Editing an antibody Fv against an Entotheonella ABM domain protein

The starting design is an antibody Fv modelled against an ABM domain-containing protein from Entotheonella. Every structure and binding effect described here, however plausible, is computed rather than measured.

Target: MAVRIIVTMDAVPGKRDALAEAFNAICPEVEQEPGCQQYEMHQSLAHPNRLVLLEKWDDEASLKVHQERMSERRANGFNADDYRAERWVERFVD

Starting design: VH: QVQLVQSGAEVAKPGTSVKLSCKASGYDFTNYYMQWVKQRPGQGLEWIGTIFPYDLFIGYAQKFQGKATLTADKSSKTVYMHLSSLASEDSAVYYCARSSSNYGHRSVYWGQGTSVTVSS VL: DIVMTQSHLSMSTSLGDPVSITCKASQDIMGLLAWYQQKPGQSPRRLIYSSSYRQIGVPDRFTGSGAGTDFTFTISSVQAEDLAVYYCQQQFSEHKTFGGGTKLEIK

In silico complex, binder last:
């Protein structure tokens, strides 16, 4: 069952570009991960500090592997937490 | 309907520890931050920290570093707060609260509070 | 952590009168401020978010305003059920610190 993930983030004001660049640096790699159908960052037109990451994964197993890889990326210098004030996740299974 | 049900009151001796729980229902547990807030008798609200059950991100107020430890159990939809090295200033009501939605207009939901009394 | 200051610990007013409660942040928080109401024996309730937006179900007599570091919460016509302590909270960072609270009393 495919899994749709929508991650909405509010950047710390003044850090939106840094938050966006942190994800842009990894998006090409994530798009090549097994089972990744989509991993794209979008910007809200009305809320300039709001970004929306759209993800789609072939199944729960591929998403879990991705989350483990994200943990490794955070240990090796990927740190969106410095630029993010809040986030929300919405999860849908096809 | 969203509910946050907290564990019962605690009476503890100085120097010991306590583990409080907050069980969530009525929403997707992993999709929102869970906040913890302290309120001493007759005093204001103090933010303790937050946990994001999706990936177990945790942030603590500097004052509560080393005092509070947050954990979450996804299968039981429960967040825990461990308070160590209890002292009289830790006597308070402790609340859990689920953060608002990304659009802000939806309510923040609060647990009923857990009273902790540290007595000699 | 960002320090939030409410300069008045308590305020007295009469039923039907307006009242304003102030809150000052230790840095510019870009309007990312909430106002909470806590009635005796109850959990807090958020009334205002992002400085000026009311939560659904919050009466129109509750308003918020302000920018930068200085914020104001106003009740245009105080009613008996408005007896509570009011807290500001910054939502600028993940460390969601509160002000010290202002108790509203009715004469």
């Amino acid at each position: 069952m495919a899994v749709r993930i929508i991650v909405t983030m509010d950047a710390v004001p003044g850090k939106r570009d840094a938050l966006a660049e942190a994800f842009n640096a990894i998006c090409p790699e994530v798009e090549q991960e097994p089972g990744c159908q989509q991993y794209e960052m979008h910007q809200s037109l009305a809320h300039p500090n709001r970004l929306v990451l759209l993800e789609k994964w072939d199944d729960e197993a591929s998403l879990k592997v991705h989350q483990e890889r994200m943990s490794e990326r955070r240990a090796n210098g990927f740190n969106a937490d410095d630029y993010r004030a809040e986030r929300w996740v919405e999860r849908f299974v096809d | 309907q969203v509910q946050l049900v907290q564990s019962g009151a605690e009476v503890a001796k100085p120097g010991t520890s306590v583990k409080l729980s907050c069980k969530a229902s009525g929403y997707d547990f992993t999709n929102y931050y869970m906040q913890w807030v302290k309120q001493r008798p007759g005093q204001g609200l103090e933010w303790i920290g937050t946990i994001f059950p999706y990936d177990l991100f945790i942030g603590y107020a500097q004052k509560f570093q080393g005092k509070a430890t947050l954990t979450a159990d996804k299968s039981s939809k429960t967040v825990y707060m461990h308070l160590s090295s209890l002292a009289s200033e830790d006597s308070a009501v402790y609340y859990c609260a689920r953060s608002s939605s990304n659009y802000g207009h939806r309510s923040v939901y609060w647990g009923q509070g857990t009273s902790v009394t540290v007595s000699s | 952590d960002i320090v939030m200051t409410q300069s008045h610990l308590s305020m007295s007013t009469s039923l039907g009168d307006p009242v304003s409660i102030t809150c000052k942040a230790s840095q510019d928080i870009m309007g990312l401020l909430a106002w909470y109401q806590q009635k005796p024996g109850q959990s807090p309730r958020r009334l205002i978010y992002s400085s000026s937006y009311r939560q659904i179900g919050v009466p129109d007599r509750f308003t918020g305003s302000g920018a930068g570091t200085d914020f104001t919460f106003t009740i245009s016509s105080v009613q008996a059920e408005d007896l509570a302590v009011y807290y500001c909270q910054q939502q600028f960072s993940e460390h969601k610190t509160f002000g010290g609270g202002t108790k509203l009393e009715i004469k």

HC and LC mark the binder's heavy and light chains, each numbered sequentially. The heavy chain lies along a target strand: HC N31 hydrogen-bonds to the backbone of target V89, HC Y32 rests on target W88, HC Y33 and F52 meet target R87, and HC D55 forms a salt bridge with that arginine. LC M30, L32 and F92 gather around target P13, while LC K96 pairs with target E86. This design is the first baseline, and any variant that beats the baseline replaces it.

Round 1. Does HC Y33N/F52Y/N102S with LC E94A help or harm binding?

Result: It harms predicted binding greatly. In the baseline, the HC rings cover target E86, R87 and V89, HC N102 hydrogen-bonds to target T8 and R50, and LC E94 rests on target A85. The variant cannot be placed reliably, and the blame cannot be divided among its edits.

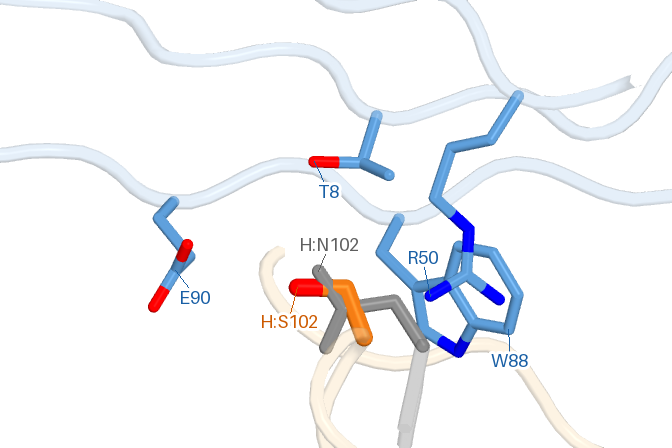
HC N102S, with the old side chain gray, the new one orange, and target T8, R50, W88 and E90 blue. Here and below, any dashes link polar atoms that lie close in one sampled model; the text counts only contacts that most of the models share.

Round 2. Does LC L32Y reduce binding to the target?

Result: Yes, predicted binding falls. The leucine sits against target P13. Tyrosine may be too bulky or polar there, though the variant has no dependable pose to check.

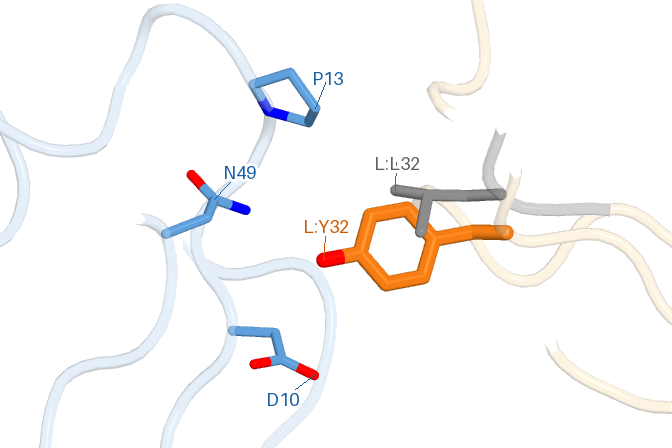
LC L32Y beside target D10, P13 and N49.

Round 3. How does HC N31R/D55S/S101A affect the bound state?

Result: The modelled bound state is severely destabilised. The edits replace the asparagine bonded to target V89, the aspartate paired with target R87, and a serine grazing target W88. No clear pose emerges. Losing the salt bridge is a plausible cause, but it is not tested alone.

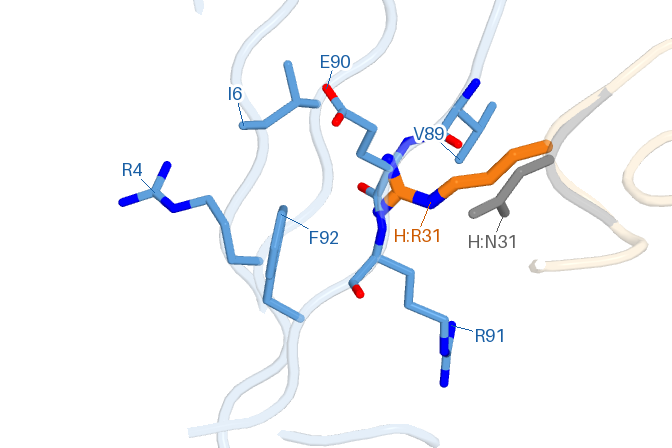
HC N31R near target V89, E90 and R91, with the variant laid onto the baseline pose.

Round 4. Does LC K96R undermine what the baseline does well?

Result: Yes, it weakens predicted binding. The lysine hydrogen-bonds to the backbone of target A85 and forms a salt bridge with E86. Arginine keeps the charge yet leaves the pose uncertain, suggesting that the shape of the charged group matters too.

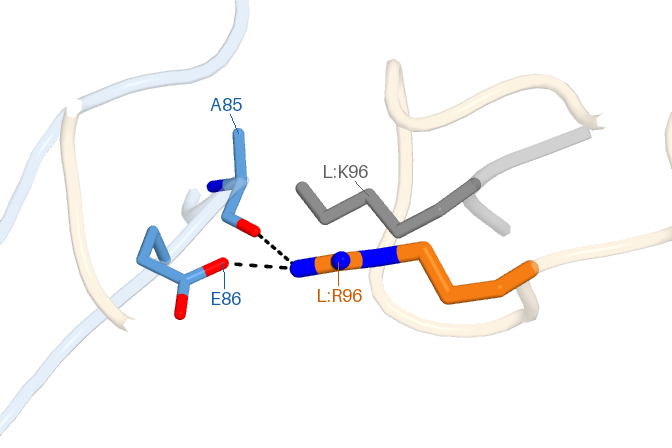
LC K96R beside target A85 and E86.

Round 5. Plainly put, does HC F52Y alone help or harm?

Result: It does great harm to predicted binding. The phenylalanine lies against target R87 and V89, and with just a hydroxyl added, the binder has no reliable placement. Perhaps that group lacks room or a hydrogen-bond partner. This edit could be enough to explain round 1.

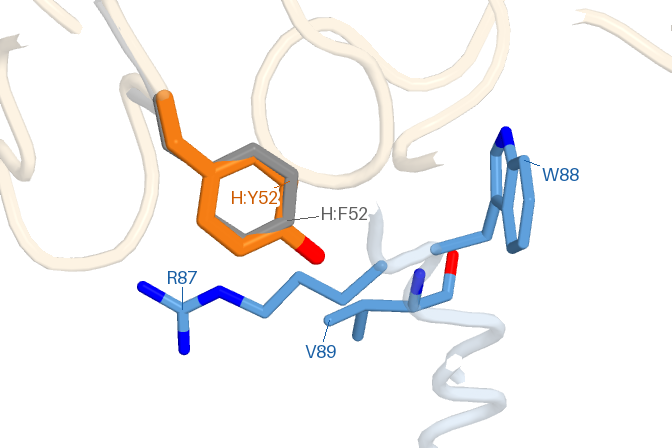
HC F52Y near target R87, W88 and V89, with the variant laid onto the baseline pose.

Round 6. Does HC F57D/N102S with LC S93N/E94A reduce binding?

Result: No, predicted binding increases, and this becomes the baseline. Where HC F57 rested on target D81, the aspartate forms salt bridges with target R84 and R87, despite the like charge of D81 nearby. HC S102 gives up the asparagine's contacts with target T8, R50 and W88, and the new LC residues only brush the target.

Elsewhere, HC Y33 gains a hydrogen bond to target R87 and HC S101 engages target R50 and W88, while HC S100 loses its backbone bond to W88. The new charge pairing is an attractive explanation, but no edit is isolated.

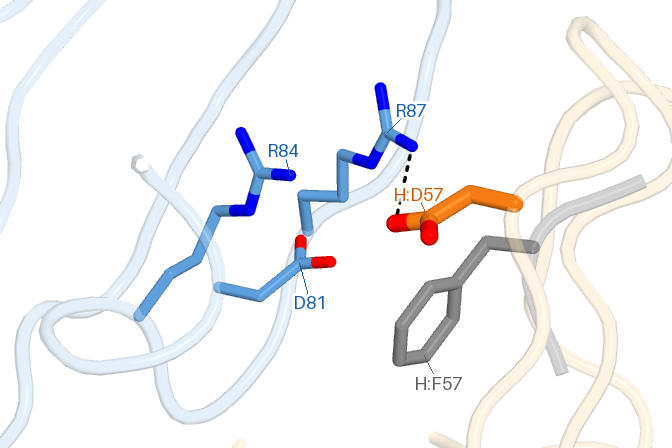
HC F57D among target D81, R84 and R87.

Round 7. What does HC F52Y with LC M30L/N93I/K96L do to the bound state?

Result: It is predicted to destabilise it greatly. No trustworthy pose remains. HC F52Y has already been costly alone, and leucine cannot reproduce the polar bonds from LC K96 to target A85 and E86. The other edits, near target V12 and P13, cannot be judged separately.

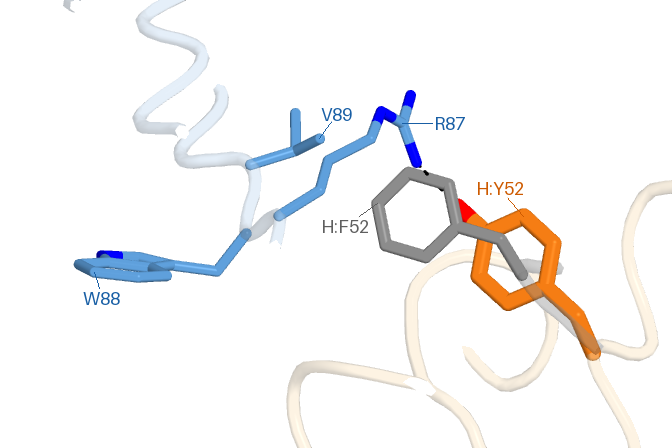
HC F52Y beside target R87, W88 and V89.

Round 8. Does HC I58T undermine the baseline?

Result: No, it builds on it, improving predicted binding, and is kept. The isoleucine has no lasting target contact, and threonine only skims target D81. Its neighbour HC D57, however, gains a salt bridge with target R74, so the benefit may come indirectly, through how the loop sits.

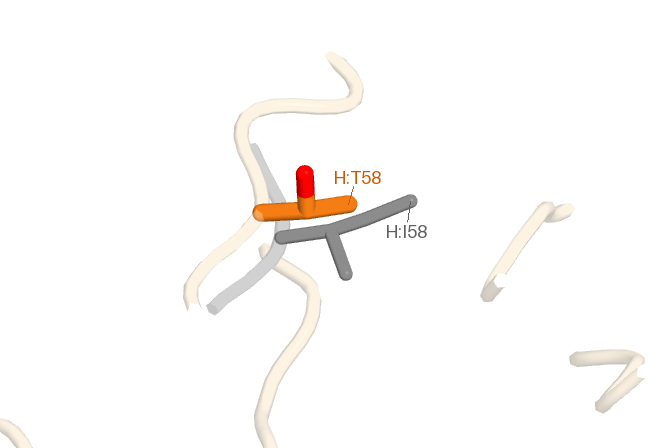
HC I58T, with no target residue near enough to draw.

Round 9. Does HC D55N/T58Q with LC N93I help or harm binding?

Result: It harms predicted binding severely. In the baseline, HC D55 forms salt bridges with target R74 and R87, whereas the other edited residues hardly reach the target. The variant's pose is unresolved. As in round 3, removing this acid is the natural suspect, though again it changes in company.

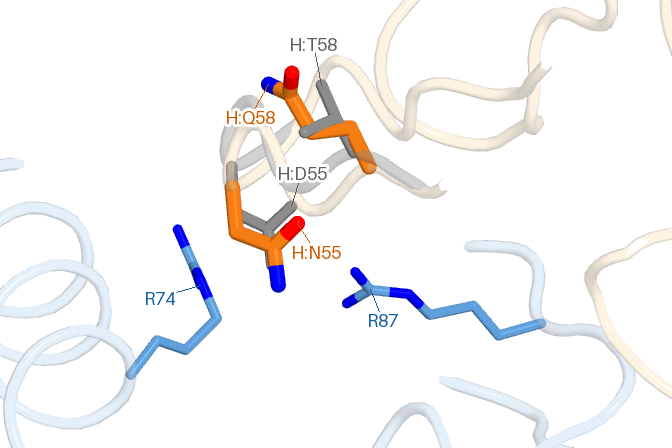
HC D55N/T58Q near target R74 and R87, with the variant laid onto the baseline pose.

Round 10. Does HC N31L/Y103E/R106V reduce binding?

Result: Yes, computed binding drops. HC L31 still touches target V89 but loses the asparagine's hydrogen bonds to its backbone. HC V106 makes no consistent contact, and HC F52 slips off target W88. A new salt bridge from HC E103 to target R50 apparently cannot make up the difference.

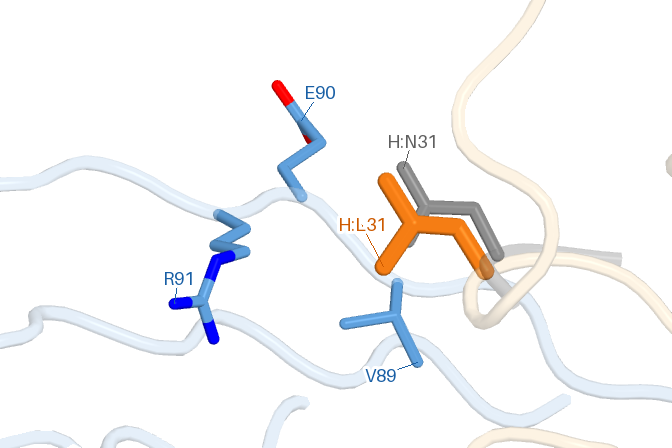
HC N31L beside target V89, E90 and R91.

Round 11. How would you describe the effect of HC S99R on the bound state?

Result: The modelled bound state is stabilised, and the edit joins the baseline. Serine's hydrogen bond to target E86 becomes a salt bridge, and HC S102 and Y103 settle against target W88. LC K96 loses its own bridge to E86, but the exchange seems worthwhile, perhaps helped by the added packing.

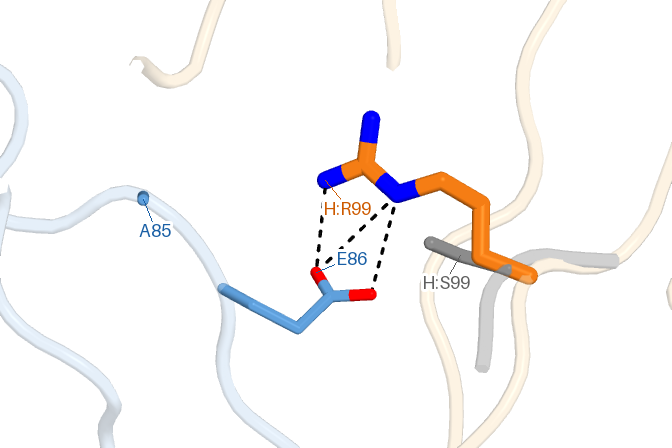
HC S99R beside target A85 and E86.

Round 12. Does HC F52D/S102N/Y103P undermine the baseline's strengths?

Result: Yes, predicted binding is far weaker. HC D52 gains a salt bridge with target R87 but lacks the ring's packing against W88 and V89. HC positions 102 and 103 let go of target D10, R50 and W88, and HC D57 loses its bridge to target R84. An extra charge pair seems poor compensation for so much lost contact.

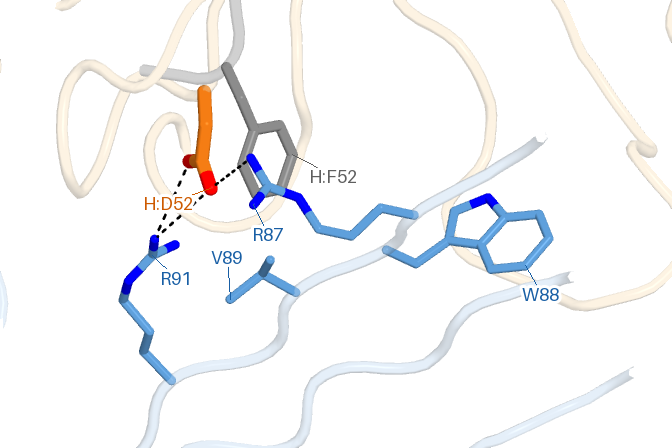
HC F52D beside target R87, W88, V89 and R91.

Round 13. Does HC T30D/S100P with LC Q91E help or harm?

Result: It helps predicted binding, and all three edits carry forward. Their own contacts do not explain why: before and after, HC position 30 has no stable contact, and the others merely graze target E86 and A85. The effect may be indirect, since HC R99 now also packs against target E86 and LC K96 recovers its salt bridge there, although HC R106 comes close to the like charge of target R50.

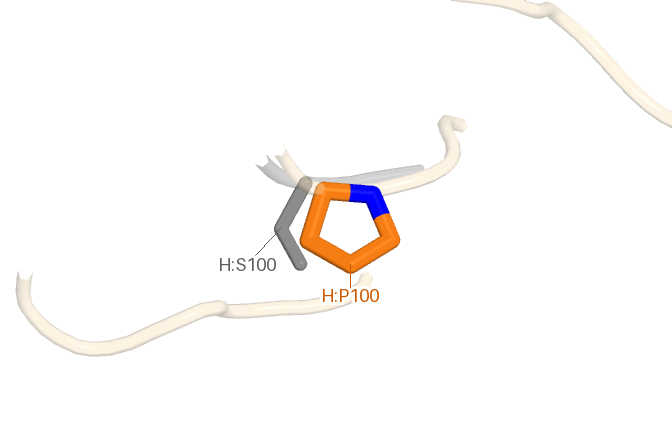
HC S100P, with no target residue within drawing range.

Round 14. Does LC L32D reduce binding to the target?

Result: Yes, predicted binding falls sharply. A charged side chain replaces the leucine against target P13, and no convincing pose is found. Together with round 2, this suggests that the proline suits a nonpolar partner of moderate size.

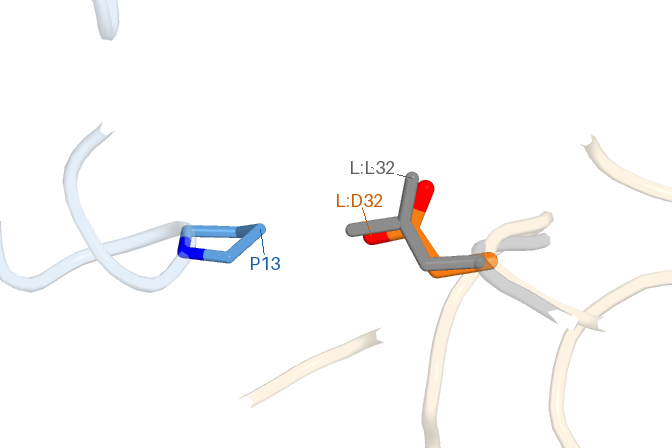
LC L32D beside target P13.

Round 15. What is the impact of HC N31H/Y33F/L56W/D57N on the bound state?

Result: The modelled bound state is greatly destabilised. The binder adopts a different pose: HC position 31 moves from target V89 to V12 and P13, HC F33 lies on target A85 and E86 without tyrosine's bond to R87, and HC W56 finds no regular partner. HC N57 hydrogen-bonds to target D10 in place of the bridges to R74, R84 and R87. With so much shifting, no single cause can be named.

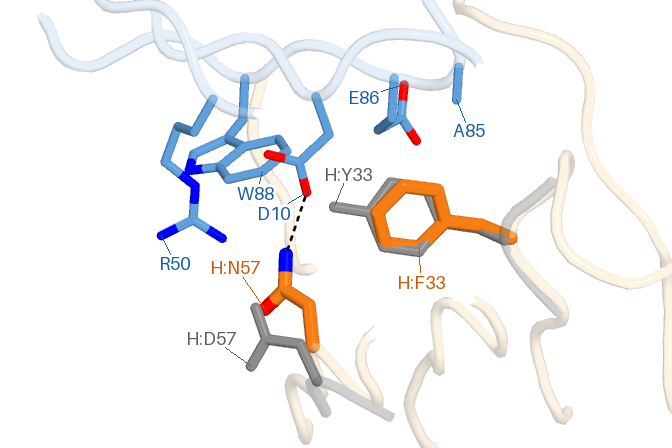
HC Y33F/D57N near target D10, R50, A85, E86 and W88, with the old binder laid onto the new pose.

Round 16. Does HC F52Q undermine what the baseline does well?

Result: Yes, predicted binding declines. Phenylalanine covers target R87, W88 and V89, whereas glutamine scarcely reaches R87 and V89. HC Y33 also loses its packing on target E86 and its bond to R87, and new hydrogen bonds elsewhere do not appear to compensate. Like the tyrosine and aspartate variants, this points to a preference for a nonpolar ring.

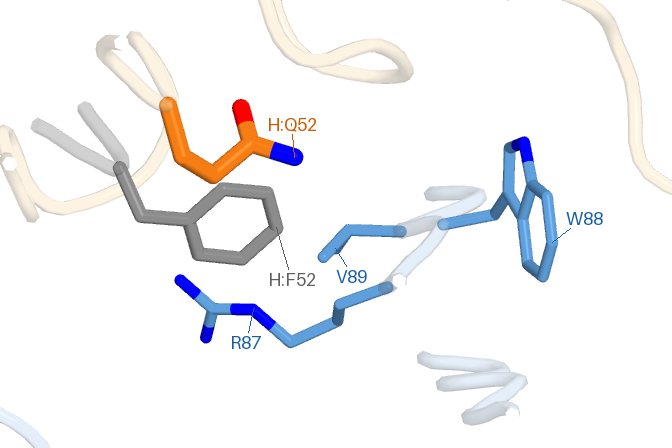
HC F52Q beside target R87, W88 and V89.

The best design overall is the baseline from round 13, predicted to bind far better than the start. It carries HC T30D/F57D/I58T/S99R/S100P/N102S and LC Q91E/S93N/E94A, and its interface is modelled with confidence.

Final design: VH: QVQLVQSGAEVAKPGTSVKLSCKASGYDFDNYYMQWVKQRPGQGLEWIGTIFPYDLDTGYAQKFQGKATLTADKSSKTVYMHLSSLASEDSAVYYCARRPSSYGHRSVYWGQGTSVTVSS VL: DIVMTQSHLSMSTSLGDPVSITCKASQDIMGLLAWYQQKPGQSPRRLIYSSSYRQIGVPDRFTGSGAGTDFTFTISSVQAEDLAVYYCQQEFNAHKTFGGGTKLEIK

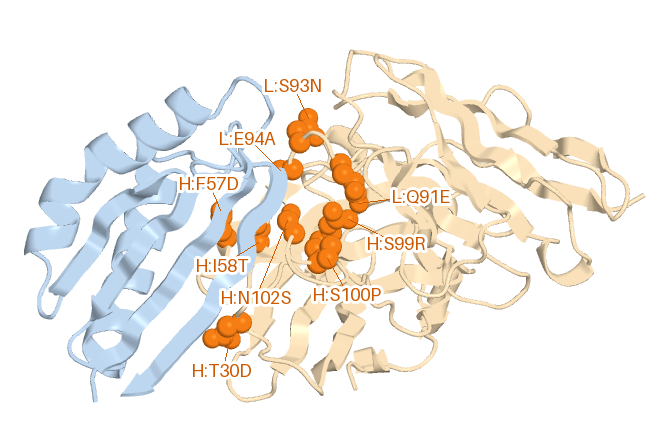
The whole final complex, with the target pale blue, the binder pale orange, and side chains that differ from the start as orange spheres.

What, then, does this target want? The predictions favor a binder that grips its strand from A85 to V89 and matches the surrounding charges. That means acids at HC 55 and 57 facing the cluster of target R74, R84 and R87, threonine next door at HC 58, and arginine at HC 99 with lysine at LC 96 facing target E86. They also favor asparagine at HC 31 for the backbone of target V89, tyrosine at HC 33 for target R87, phenylalanine at HC 52 across the strand, and HC 101 to 103 close against target W88. Around target P13, the modelled interface keeps nonpolar side chains at LC 30, 32 and 92.

The clearest things to avoid, because they are predicted to weaken binding on their own, are tyrosine or glutamine at HC 52, tyrosine or aspartate at LC 32, and arginine at LC 96. Neutralising HC D55 or D57, or replacing HC N31 or Y33, also looks unfavorable, though that evidence comes only from combined edits.